User: The target is the conjugal transfer protein TraW from Candidatus Paracaedibacteraceae, possibly just one domain. What site does this 77-residue minibinder cover?

Target: MLEVIEKKLGHLSELGQLESHQQIVQDQMKHKALNPVAVKGISRATTSTTRFYDPSIKVPYDLKDHEGRIFQQAGTVINPLKTHALTKPLLFINGEDPEQVAWALSQHTRNPRAKLILVQGSPFKLAQENDFAVFFDQGGKLVKKLGITEVPTLVTQNDDKLQIDTLALEQEANHD

Starting binder: GKEEQKKVLKLMFKYAKPLVKVFKKLGSKEELLEAKDFVRNQFDDYGEIMGVIDGDFDPDVFNDMYDKLEDYFDEVN

Backbone model:
Amino acid sequence: MLEVIEKKLGHLSELGQLESHQQIVQDQMKHKALNPVAVKGISRATTSTTRFYDPSIKVPYDLKDHEGRIFQQAGTVINPLKTHALTKPLLFINGEDPEQVAWALSQHTRNPRAKLILVQGSPFKLAQENDFAVFFDQGGKLVKKLGITEVPTLVTQNDDKLQIDTLALEQEANHD
Amino acid sequence: GKEEQKKVLKLMFKYAKPLVKVFKKLGSKEELLEAKDFVRNQFDDYGEIMGVIDGDFDPDVFNDMYDKLEDYFDEVN
Repeated sequence: MLEVIEKKLGHLSELGQLESHQQIVQDQMKHKALNPVAVKGISRATTSTTRFYDPSIKVPYDLKDHEGRIFQQAGTVINPLKTHALTKPLLFINGEDPEQVAWALSQHTRNPRAKLILVQGSPFKLAQENDFAVFFDQGGKLVKKLGITEVPTLVTQNDDKLQIDTLALEQEANHD
Repeated sequence: GKEEQKKVLKLMFKYAKPLVKVFKKLGSKEELLEAKDFVRNQFDDYGEIMGVIDGDFDPDVFNDMYDKLEDYFDEVN
């Protein structure tokens, strides 16, 4: 009786260890799949700066409808901010830097509309931990468009332009 | 233009497929749905942000790729 019981407990223990190992492997595979390639050429800011970005374009050639009538002339300047407001501040960070994460979470607490945008780290993990959506700038298309090379960076709208504020978190601490 | 926008959307789709496949194979049904929703949020955010910051953004190209994403999700259960 006792020997049979001991064998059953040992078998159940081995099954539990195998199940735990399978879960660890599955979690590692999910984690690997959830880590986008880090955006190249982005560093942590050492100096706080502010600049403005004009998202306007010049139409490169006449745009015609299906009847050949021009509805937008070449050389016309189109500013997308004239038709769509940036209602959500954009918070560009390195998600593997705890100081930048803490800064972005503090900004999101002040304004829950703010959009967290990673250039490095796991957006899925941060979204789960904080129960809100986190975006990743795949291939650095947003930072390239906006000329962002250092993070953390805040993007907001100022009239008909974007305001781009790069923040040196360590520099602020050194002033005390 | 349209070709540059298609490249970015294809890149986003290229990263979405492995994520969804891993959760289909190794995750629960709930985790697969979370992964699909995460990818949808990535596309939604791209469209919203680029629609504001890029005067060249073509919503028809974006919507076509979004439809392809949803078709893919319907085939993965």

Advisor: Binder helix 1 lies along target Lys30, Ala33 and Gln138. Helix 2 runs from target Phe124 past Phe135 to a hydrophobic patch of Leu90, Leu142 and Leu146, bordered by lysines. All structures and binding effects here are model predictions, so experiments might show something different.

User: Binder Tyr15, in helix 1, touches target Gln138, and Phe38, in helix 2, touches target Pro123 and Phe124. What do Tyr15Phe and Phe38Tyr do to affinity?

Advisor: They reduce predicted affinity. Phe15 keeps its contact, but Tyr38 leaves its partners for target Leu2. Its hydroxyl may suit that nonpolar patch poorly. The starting binder remains the working design.

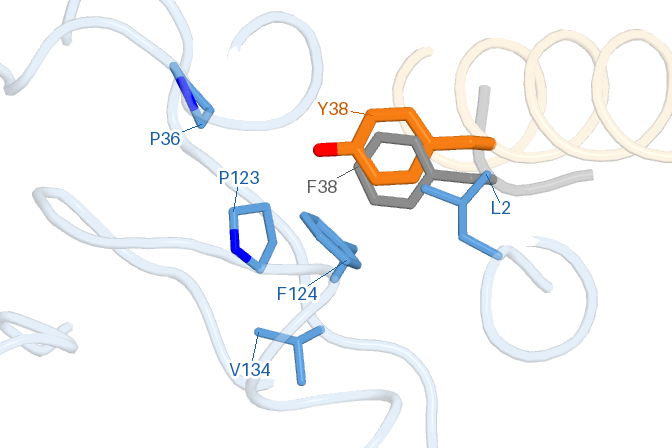
Phe38Tyr, with the old side chain gray, the new one orange, and target residues including Leu2, Pro123 and Phe124 blue. Each close-up shows one of several predicted models, with close polar atoms joined by dashes; the description keeps to bonds found in a majority of the models.

User: In helix 2, Asn41 grazes target Ala133, while Asp45 contacts target Phe135 and forms a salt bridge with Lys115. Characterise the outcome of Asn41Val with Asp45Glu.

Advisor: Predicted binding is impaired, so neither is kept. The contacts are unchanged and offer no explanation.

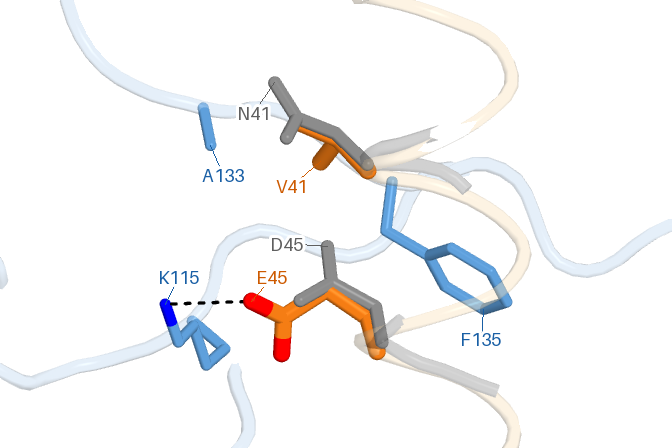
Asn41Val and Asp45Glu beside target Lys115, Ala133 and Phe135.

User: Phe23, in helix 1, rests against target Leu34 and Phe124, and Val52, in helix 2, against target His84, Ala85 and Leu86. How would Phe23Met and Val52Ser change the interaction?

Advisor: They are predicted to strengthen it, and both enter the working design. Met23 retains only Phe124. Ser52 still touches Leu86 and hydrogen-bonds to the backbone of His84 and Ala85. Satisfying that loop's polar groups may help, though Met23 could also contribute.

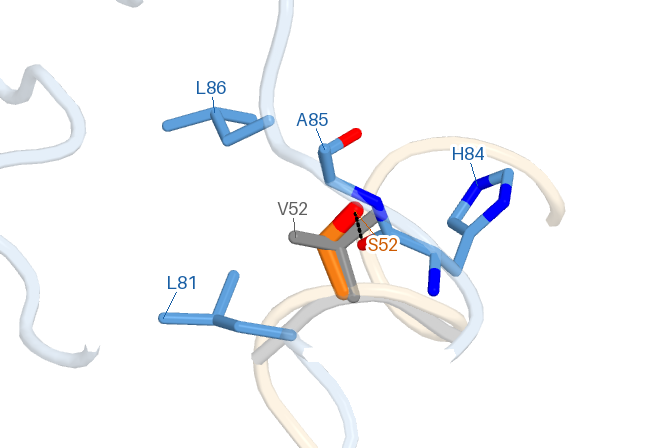
Val52Ser beside target His84, Ala85 and Leu86.

User: Tyr15 now touches target Pro36 and Gln138, and Ser52 has those backbone bonds. What do Tyr15Trp and Ser52Ala do to affinity?

Advisor: They lower it in the model and are dropped. Trp15 finds no additional partners, and Ala52, lacking a hydroxyl, loses the hydrogen bonds, a plausible cost.

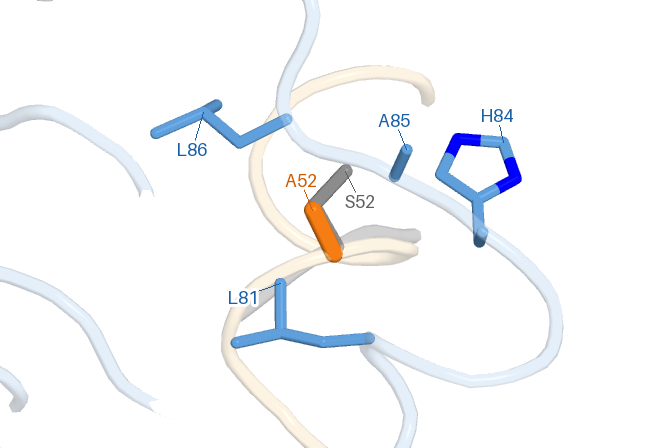
Ser52Ala with target Leu81, His84, Ala85 and Leu86.

User: Characterise Tyr15Phe with Met23Gln, given that Tyr15 meets target Pro36 and Gln138, and Met23 meets target Phe124.

Advisor: Predicted binding is severely impaired, and both are discarded. No reliable bound arrangement emerges. A polar amide may be a poor neighbour for Phe124, but that is conjecture.

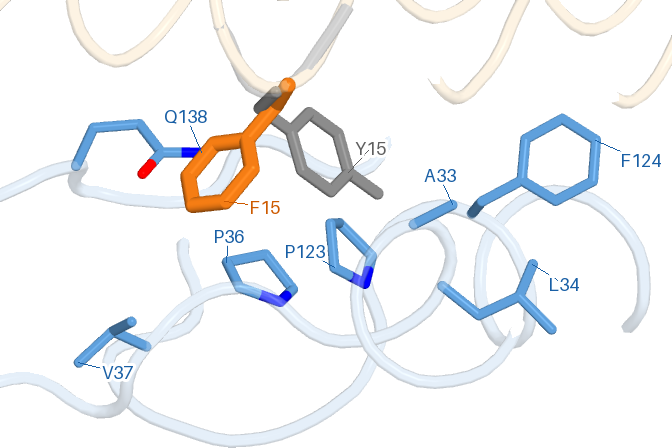
Tyr15Phe overlaid on the working design's pose, near target Pro36 and Gln138.

User: Val22, in helix 1, contacts target Lys30 and Ala33, and Glu34, in helix 2, contacts target Gln128. How would Val22Tyr and Glu34Arg change the interaction?

Advisor: They are expected to weaken it greatly, so the working design stands. The binder's placement becomes uncertain, leaving crowding by tyrosine and the charge reversal as unconfirmed explanations.

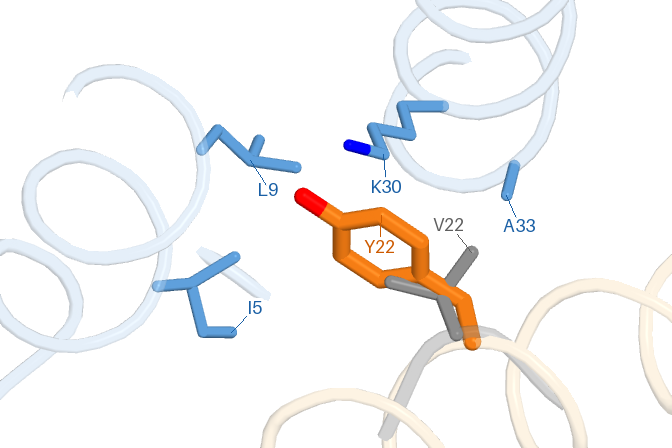
Val22Tyr overlaid on the working design's pose, near target Lys30 and Ala33.

User: Leu19, in helix 1, only brushes target Ala33, Leu34 and Phe124, while Asp45 pairs with target Lys115. What do Leu19Phe and Asp45Trp do to affinity?

Advisor: They reduce computed affinity and are set aside. Phe19 sits more snugly against those residues, and Trp45 adds target Ala133 and Val134, but the salt bridge disappears. Extra packing may not repay the lost charge pairing.

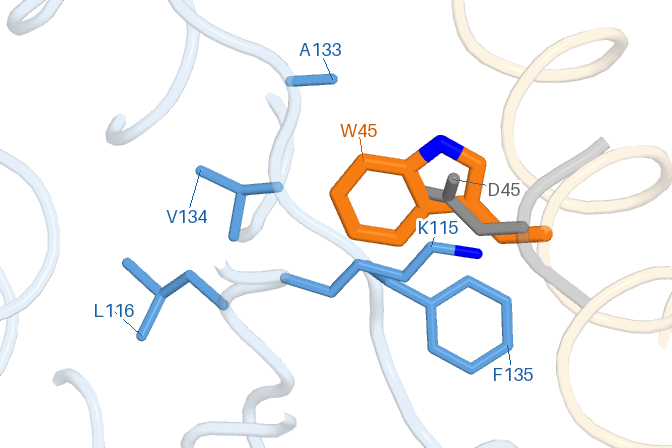
Asp45Trp among target Lys115, Ala133, Val134 and Phe135.

User: Phe38 lies against target Pro123, Phe124 and Ala127, and Ser52 bonds to the target's His84 loop. Characterise Phe38Met with Ser52Ala.

Advisor: Modelled binding is strongly impaired, and neither stays. Met38 loses Ala127, Ala52 touches only Leu86, and binder Gln42 loses its bond to target Val134. Removing both a flat ring and a hydroxyl may loosen helix 2 in separate places.

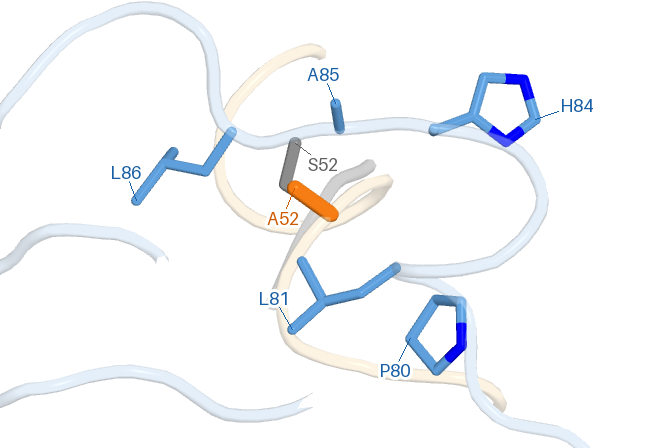
Ser52Ala near target Pro80, His84, Ala85 and Leu86.

User: Gln42, in helix 2, touches target Phe135 and hydrogen-bonds to the backbone of Val134 and Phe136. Tyr15 still meets target Pro36 and Gln138. How would Tyr15Thr and Gln42Glu change the interaction?

Advisor: The prediction is a much weaker interaction, so both are dropped. The new side chains hardly reach the target, and those hydrogen bonds vanish. Threonine may be too short, and glutamate cannot donate a hydrogen bond as glutamine does.

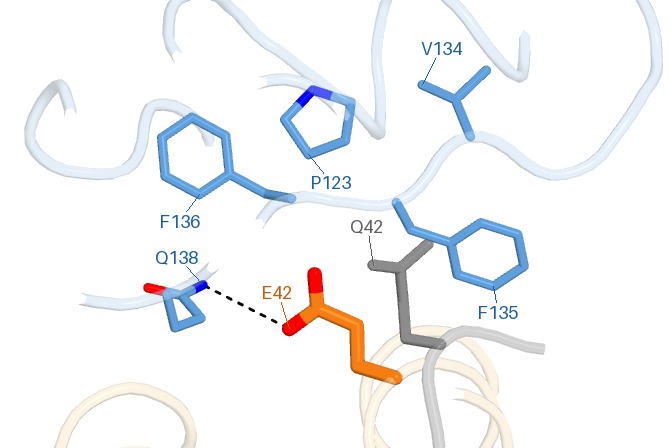
Gln42Glu beside target Val134, Phe135 and Phe136.

User: Leu26, in helix 1, touches target Lys30, and Ser52 bonds to target His84 and Ala85. What do Leu26Ala and Ser52Ala do to affinity?

Advisor: They decrease predicted affinity and are not kept. Ala26 only skims target Gln26 and Lys30, and Ala52 cannot make serine's bonds. Either loss could be responsible.

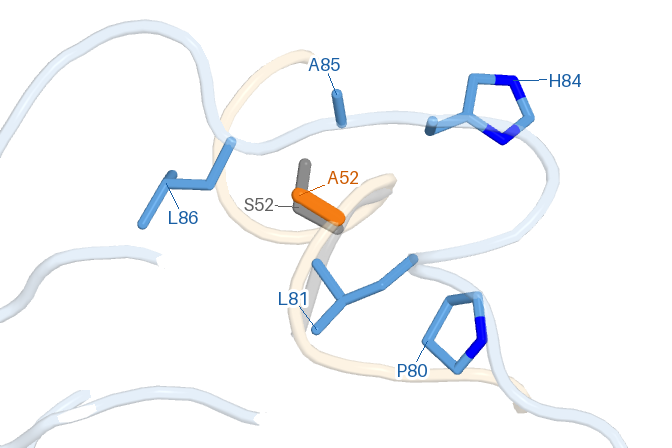
Ser52Ala against target His84, Ala85 and Leu86.

User: Asp54, in the loop after helix 2, forms a salt bridge with target Lys145, and Phe38 contacts target Pro123, Phe124 and Ala127. Characterise Phe38Tyr with Asp54Asn.

Advisor: Predicted binding is greatly impaired, leaving the working design as it is. Tyr38 loses Ala127, and Asn54 offers Lys145 only a neutral hydrogen bond. Poorer ring fit and weaker electrostatics may add up.

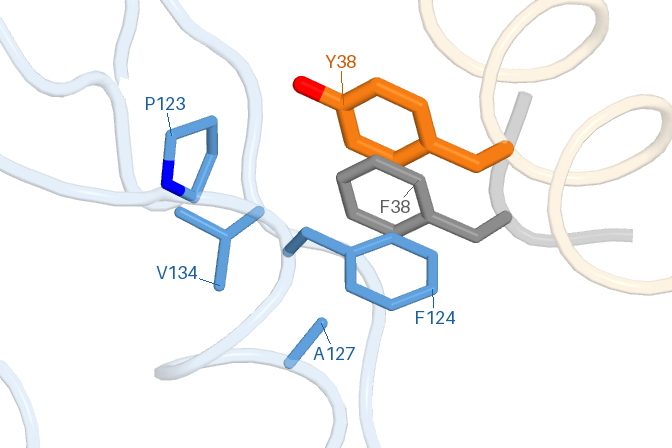
Phe38Tyr with target Pro123, Phe124 and Ala127.

User: Gly51, in helix 2, barely reaches target Pro80 and His84, while Tyr15 contacts target Pro36 and Gln138. How would Tyr15Gln and Gly51Glu change the interaction?

Advisor: They strengthen it in the model, and both join the working design. Gln15 retains Gln138, Glu51 rests against His84, and binder Leu19 regains target Ala33. Replacing glycine may steady the helix while adding contact, but the credit cannot be divided.

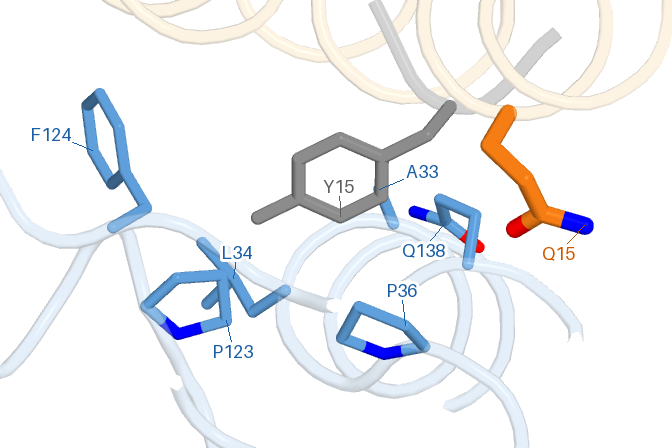
Tyr15Gln near target Ala33, Pro36 and Gln138.

User: With Glu51 against target His84 and Asp54 paired with target Lys145, what do Glu51Asp and Asp54Asn do to affinity?

Advisor: They reduce predicted affinity, so neither is adopted. Asp51 still touches His84, while Asn54 again trades the salt bridge for a hydrogen bond. That may be the cost, although aspartate also favors helices less than glutamate.

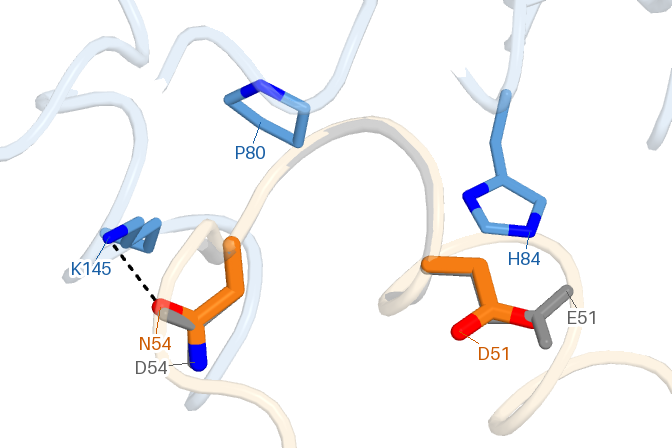
Glu51Asp and Asp54Asn with target Pro80, His84 and Lys145.

User: Phe38 touches target Pro123 and Phe124, and Ile49, in helix 2, touches target Leu90 and Leu142. Characterise Phe38Trp with Ile49Tyr.

Advisor: Computed binding is badly impaired, and both are discarded. The model finds no dependable placement, perhaps because one or both larger side chains do not fit.

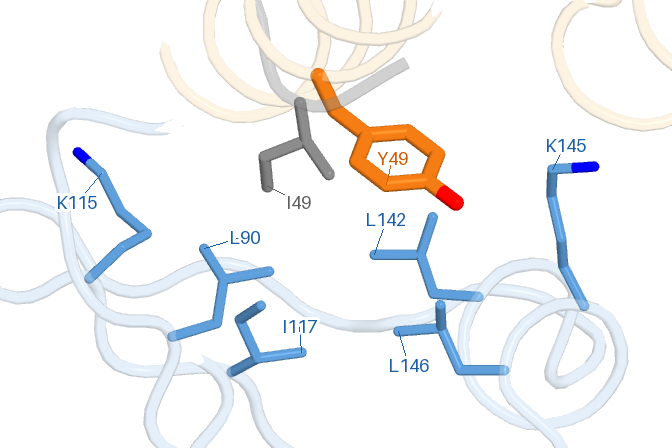
Ile49Tyr overlaid on the working design's pose, among target Leu90, Ile117, Leu142 and Leu146.

User: In helix 1, Gln5 has no lasting target contact, and Pro18 touches target Ala33. How would Gln5Asp and Pro18Leu change the interaction?

Advisor: They are predicted to strengthen it, and both are carried forward. Asp5 forms a salt bridge with target Lys141, Leu18 covers target Lys32 and Ala33, and binder Gln15 now hydrogen-bonds to their backbone. The added charge pair may help, as may removing a helix-disrupting proline.

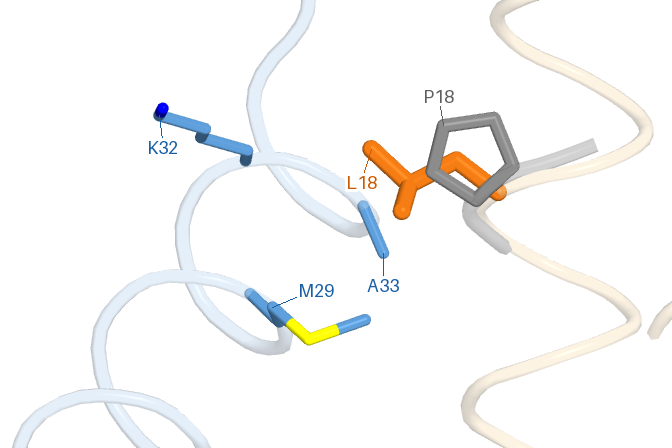
Pro18Leu beside target Met29, Lys32 and Ala33.

User: Which design is best overall?

Advisor: The one carrying Gln5Asp, Tyr15Gln, Pro18Leu, Phe23Met, Gly51Glu and Val52Ser. Its predicted binding is far better than the starting binder's, with a confidently modelled interface.

Final binder: GKEEDKKVLKLMFKQAKLLVKVMKKLGSKEELLEAKDFVRNQFDDYGEIMESIDGDFDPDVFNDMYDKLEDYFDEVN

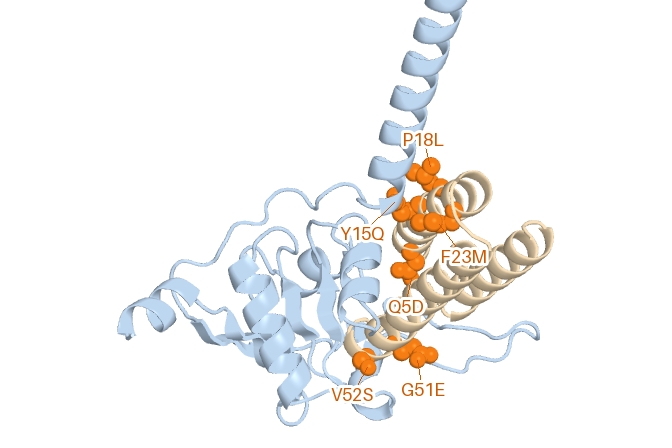
The final complex, with the target pale blue, the binder pale orange and the changed side chains as orange spheres.

User: What does this target want from a binder?

Advisor: The predictions favor nonpolar packing flanked by well-placed polar groups, though paired substitutions leave individual contributions uncertain. Binder Phe38 and Met23 cover target Phe124, Ile49 and Ile53 cover the leucine patch, and Leu18 and Val22 lie against target Ala33. Binder Gln15, Gln42 and Ser52 supply hydrogen bonds to the target's backbone. Acidic side chains at binder positions 5, 45, 48 and 54 meet target Lys141, Lys115, Lys88 and Lys145, while Glu51 contacts target His84.

The predictions disfavor designs that replace Phe38 or Asp45, remove the hydrogen-bond donors at 42 or 52, neutralise Asp54, or put large aromatics at 19, 22 or 49.